User: A loop histidine, with an aspartate beside it, marks the site on this transcriptional repressor from Pseudomonadota.

The target is: MTPSAKVDQQHSMEPRDHGQHDHGACVLSALERARTAFGDKGIKLTPLRQRVFEEIAGSHDALGAYEVLDRMARKSGERLAPISVYRAIDALLAAGVVHRIESKNAFFACHAPHQGQERHIALVCERCQTVIEVSGADIFAAMETASAACGFKLSLAVAEGSGLCPACATLPTIAQATGMVTQP

The starting nanobody is: QLQLQESGPGLVKPSETLSLTCTVSGGSVSSPYVKNSWIRQPPGKGLEWIGHIYGGEYTRYNPSLENRVTISVDTSKNQFSLKLSSVTAADTAVYYCARMDFFRGSPEVKAYRGQGTLVTVSS

How do they meet?

Advisor: The binder's CDR2 lies along target residues G58 to D61, including that histidine, H60, while CDR3 reaches target T130, I132 and P166. All structures and binding effects here are computed, not measured. Numbering is sequential along each chain, not an antibody scheme. Each variant is compared with the parent, the best design so far.

User: What about Y to M at position 33 in CDR1, with F to Q at position 102 in CDR3?

Advisor: The pair is predicted to impair binding. In the parent, Y33 touches target C26, and F102 rests against target H60 and T130. The variant cannot be placed reliably, and neither swap can be blamed alone.

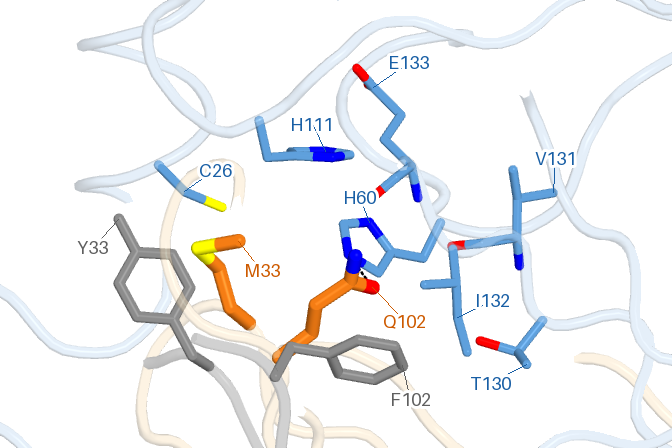
Swaps at 33 and 102 near target C26, H60 and T130, with old side chains gray, new ones orange and target residues blue. In every panel, a dashed line is a polar contact in that particular model; the discussion ignores those that don't recur across predictions.

User: And R to D at position 60, in CDR2?

Advisor: Predicted affinity is much lower. The arginine forms salt bridges with target D61 and E67 and hydrogen-bonds to the A62 backbone. The new geometry is uncertain, but those acids would probably repel aspartate.

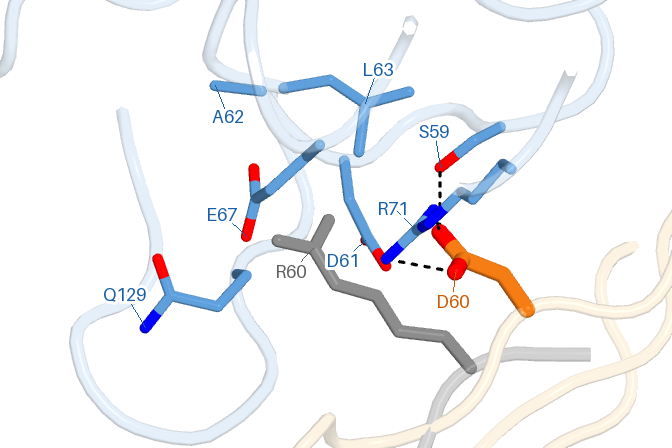
R to D at 60, near target D61, A62 and E67.

User: Y to F at position 54, in CDR2?

Advisor: Predicted binding is about unchanged, so the parent stays. Phenylalanine loses the hydrogen bond to target H60 but still lies against G58, S59 and H60, and reaches C26. The hydroxyl seems dispensable here.

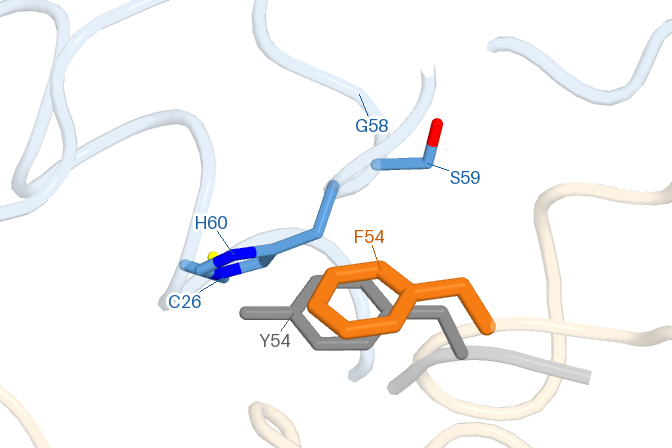
Y to F at 54, near target C26, S59 and H60.

User: What does R to H at position 60 do?

Advisor: It is expected to hurt. No dependable pose emerges, but histidine, shorter and mostly neutral, is unlikely to reproduce arginine's salt bridges to target D61 and E67.

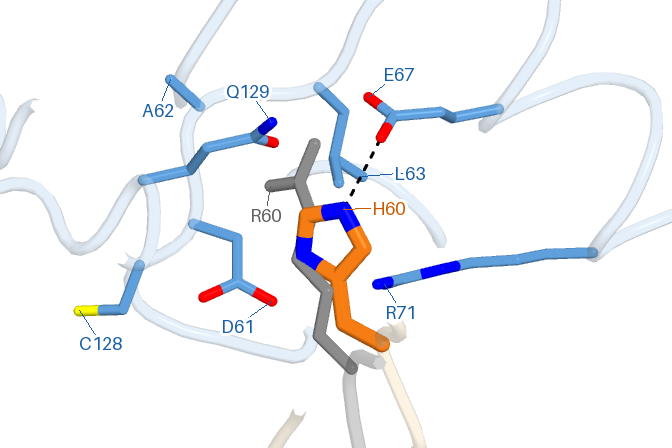
R to H at 60, near target D61 and E67.

User: V to A at position 109, in CDR3?

Advisor: Predicted binding is reduced. Valine makes a hydrophobic contact with target I132 that alanine may be too small to keep, though the variant's placement is uncertain.

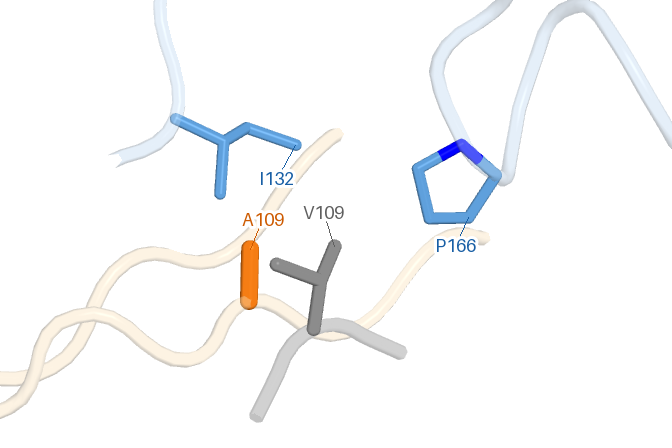
V to A at 109, near target I132 and P166.

User: Y to E at position 54, plus E to N at position 108 in CDR3?

Advisor: Predicted affinity is about the same. Glutamate gives up tyrosine's contact with target G58, hydrogen-bonds to S59 and the H60 backbone, and pairs with R71. Sitting near the target's negative D61 may offset those gains. Binder position 108 has no steady contact either way.

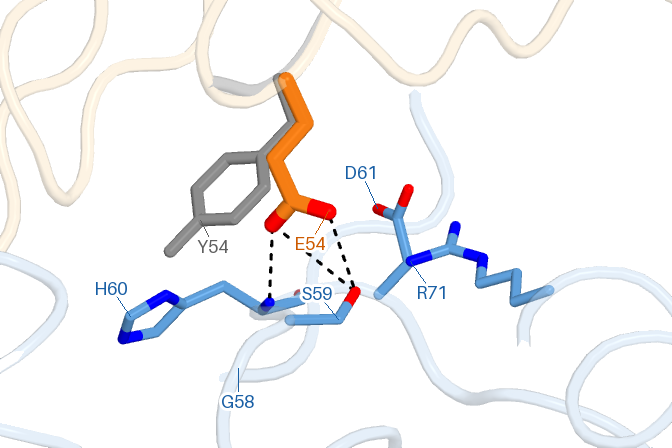
Y to E at 54, near target S59, D61 and R71, with the parent overlaid on the new pose.

User: Within CDR3, G to F at position 105 and V to L at position 109?

Advisor: Together they are predicted to impair binding. The glycine only grazes target H111, A112 and P113, while the valine meets I132. Larger side chains might crowd these spots, but without a reliable pose the cause stays open.

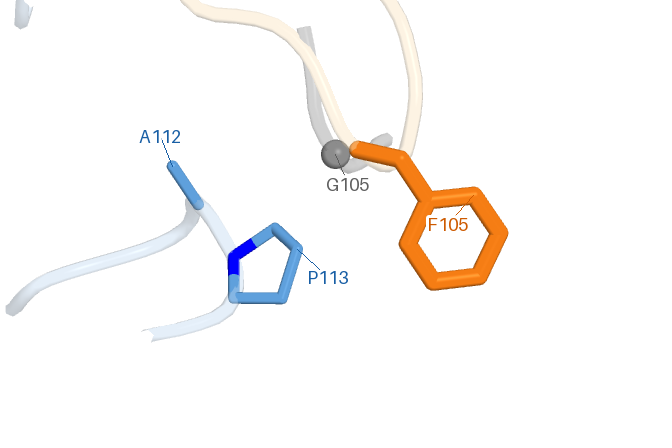
G to F at 105, near target A112 and P113, with the variant overlaid on the parent's pose.

User: A to V at position 111, in CDR3?

Advisor: Predicted binding is essentially unchanged. Either residue touches target P166, while binder M100 loses its own contact there. The starting design remains the parent.

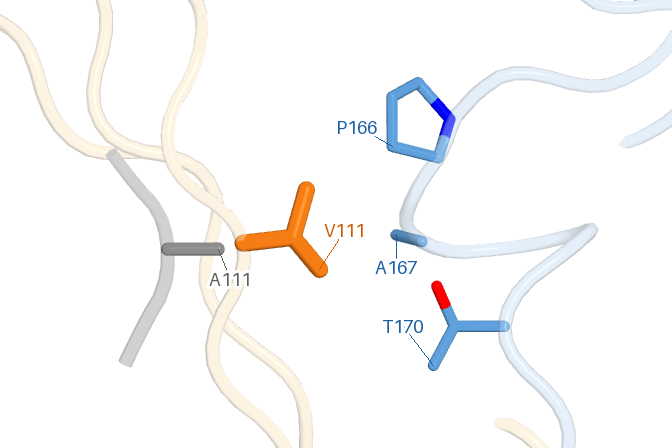
A to V at 111, near target P166, A167 and T170.

User: In CDR2, E to N at position 57 and Y to W at position 58?

Advisor: This pair is predicted to improve binding, and both swaps carry forward. Tyrosine touches only target G58, whereas tryptophan also covers S59, D61, L63 and R71. In the shifted pose, binder Y54 hydrogen-bonds to target D61, and binder K35 loses its salt bridge there. Position 57 hardly engages the target before or after, so the broader ring is the likelier cause, though it is not tested alone.

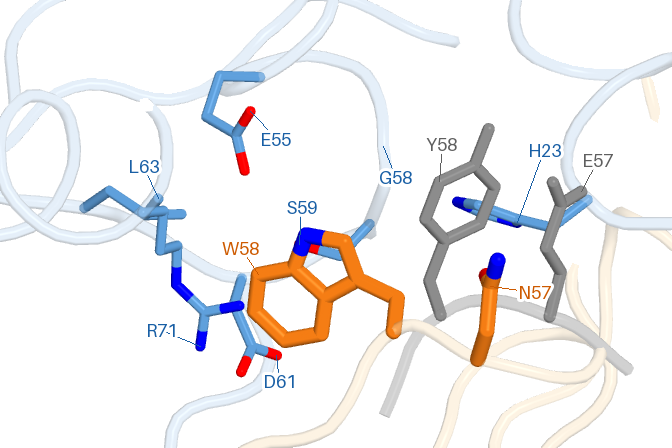
Swaps at 57 and 58, near target G58, D61, L63 and R71.

User: P to G at position 107, in CDR3?

Advisor: Predicted affinity is much higher, and this becomes the parent. Both residues merely brush target I132 and E133, so local contacts do not explain it. Glycine's flexibility may let the loop settle differently: the pose shifts, and the binder's framework W49 gains contact with target C168.

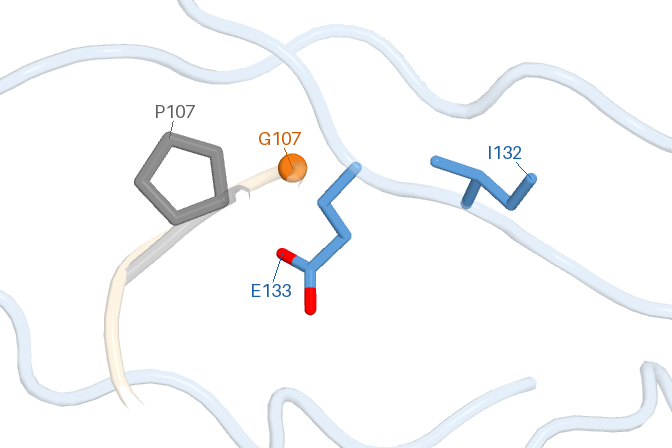
P to G at 107, near target I132 and E133.

User: Y to Q at position 33, with F to T at position 102?

Advisor: Predicted binding is sharply reduced. Glutamine trades tyrosine's contacts with target D17 and C26 for a hydrogen bond to H60. Threonine keeps target H60 but loses T130. The missing phenyl ring may matter, but the two effects cannot be separated.

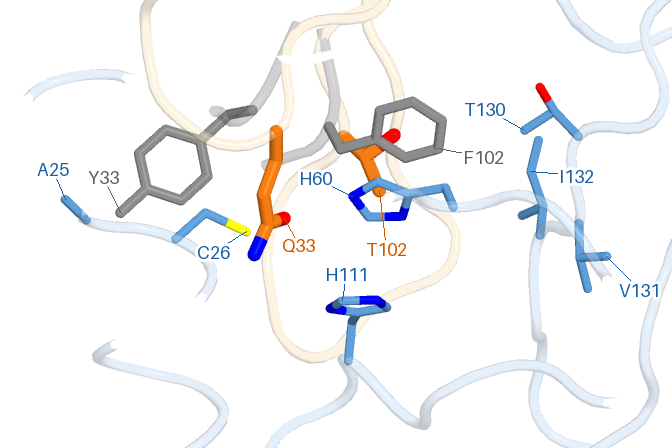
Swaps at 33 and 102, near target C26, H60 and T130.

User: Y to N at position 33, with W to R at position 58?

Advisor: These are expected to hurt badly. Asparagine holds none of tyrosine's contacts. Arginine gains a salt bridge to target E55 but leaves S59, D61 and L63, and sits near the positive R71 and K75. Lost packing and repulsion plausibly both contribute.

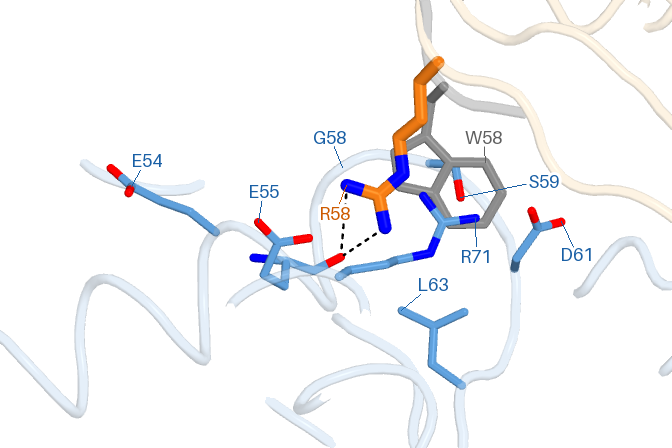
W to R at 58, near target E55, L63 and R71.

User: Y to K at position 54, and F to V at position 103 in CDR3?

Advisor: Predicted affinity is far lower. Lysine keeps only target S59, losing tyrosine's contacts with H60 and D61. Binder position 103 has no steady contact in either form, though an effect on loop shape is possible.

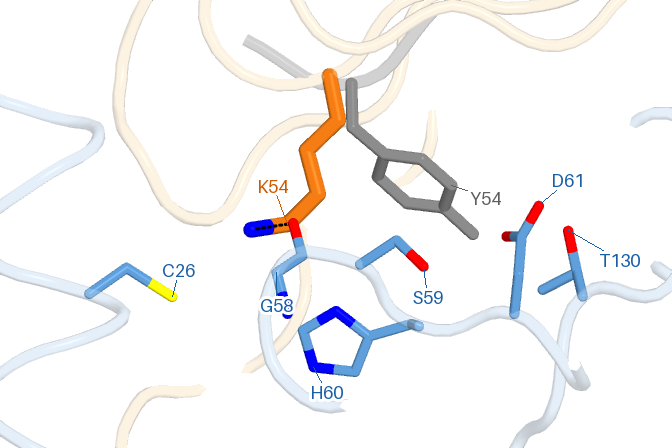
Y to K at 54, near target S59, H60 and D61.

User: Y to D at position 33?

Advisor: This swap is expected to help, and it joins the parent. Aspartate drops the contact with target D17, keeps C26 and adds a hydrogen bond to H60. Holding both may be the advantage, since glutamine in the earlier pair reaches only H60 and asparagine neither.

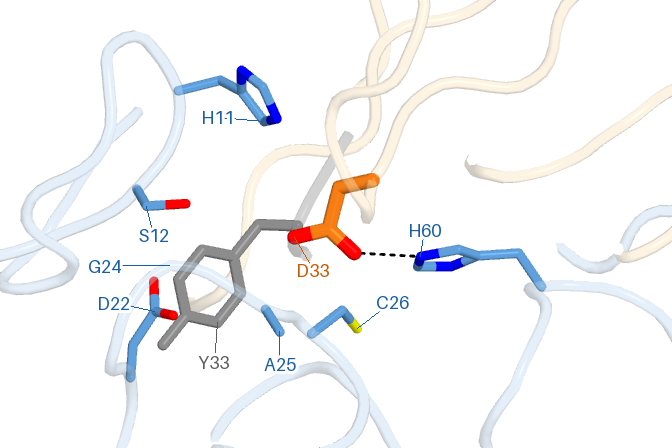
Y to D at 33, near target C26 and H60.

User: In CDR1, P to A at position 32 and S to A at position 37?

Advisor: Predicted binding is greatly reduced. The proline only skims target C26, and the serine A167. Binder A32 gains a backbone hydrogen bond to target H23, while binder A37 has no steady partner. The harm may be indirect, as binder D33 slips off target C26 and binder Y54 off target D61.

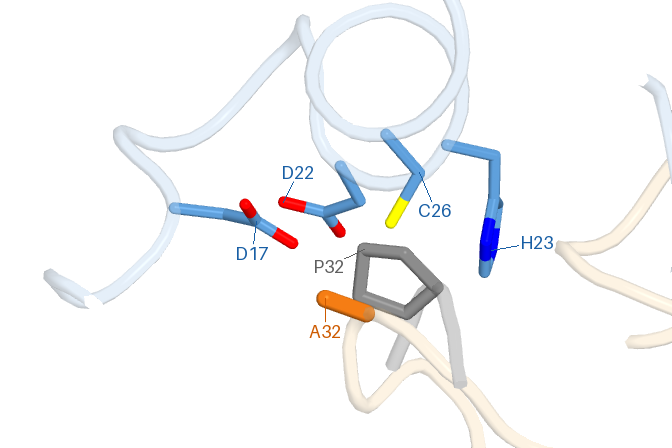
P to A at 32, near target H23 and C26, with the parent overlaid on the new pose.

User: R to S at position 60?

Advisor: It is predicted to impair binding severely. Serine hydrogen-bonds to target D61 and R71, but the salt bridges to D61 and E67 disappear. Alongside the aspartate and histidine variants, this suggests a need for a long, positive side chain.

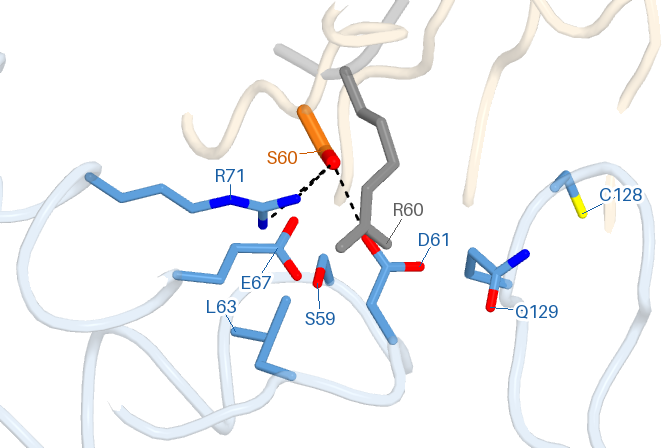
R to S at 60, near target D61, E67 and R71.

User: F to N at position 102?

Advisor: Predicted affinity is much lower. Asparagine hydrogen-bonds to target H60 and the V131 backbone but loses phenylalanine's contact with T130. Polar bonds apparently cannot replace the ring's packing.

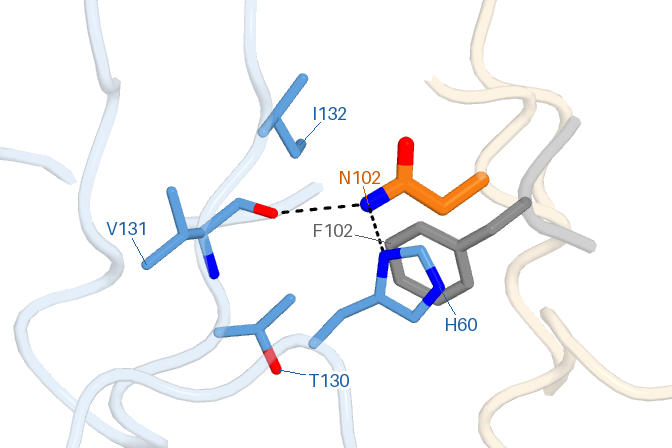
F to N at 102, near target H60, T130 and V131.

User: W to Y at position 58, with F to G at position 102?

Advisor: The combination is expected to hurt greatly. Tyrosine retains target G58 and S59 but not D61, L63 or R71, and glycine leaves H60 and T130. Both swaps shrink the contact surface, and their shares are unknown.

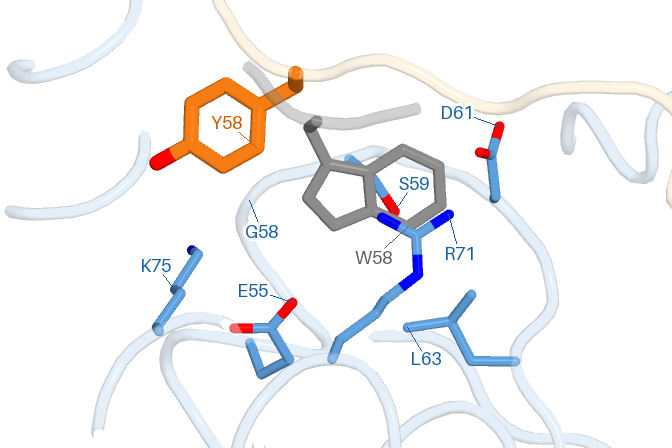
W to Y at 58, near target G58, S59, L63 and R71.

User: Which design comes out best?

Advisor: The one carrying Y to D at position 33, E to N at position 57, Y to W at position 58 and P to G at position 107. Its predicted affinity is far higher than the starting design's, and its interface is modelled with confidence.

Its sequence is: QLQLQESGPGLVKPSETLSLTCTVSGGSVSSPDVKNSWIRQPPGKGLEWIGHIYGGNWTRYNPSLENRVTISVDTSKNQFSLKLSSVTAADTAVYYCARMDFFRGSGEVKAYRGQGTLVTVSS

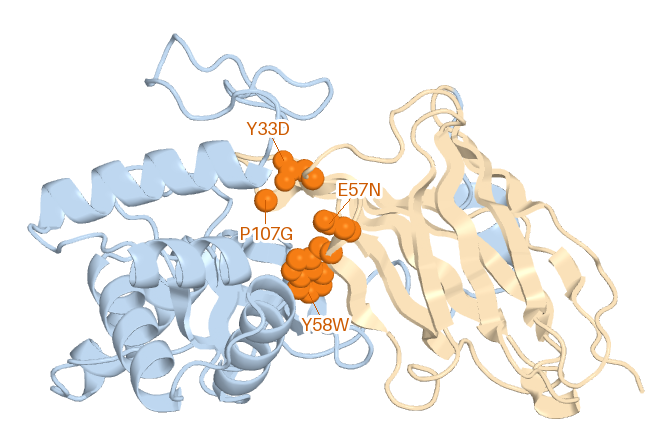
The final complex, target pale blue and binder pale orange, with side chains that differ from the start as orange spheres.

User: What does this target want from a binder?

Advisor: The predictions favor a binder that surrounds the target's H60 and D61 loop. On the binder, that means arginine at 60 for target D61 and E67, a broad tryptophan at 58, phenylalanine at 102 against target H60 and T130, and aspartate at 33 between target C26 and H60. In CDR3 they also favor glycine at 107, perhaps for flexibility, and valine at 109 against target I132. Binder position 54 is more tolerant, accepting phenylalanine or, in a paired swap, glutamate in the starting design.

They argue against short or acidic replacements at binder position 60, small or polar residues at 102 and alanine at 109. On the weaker evidence of paired swaps, they also disfavor positive charge at 54 or 58, extra bulk at 105 and 109, and alanines at 32 and 37.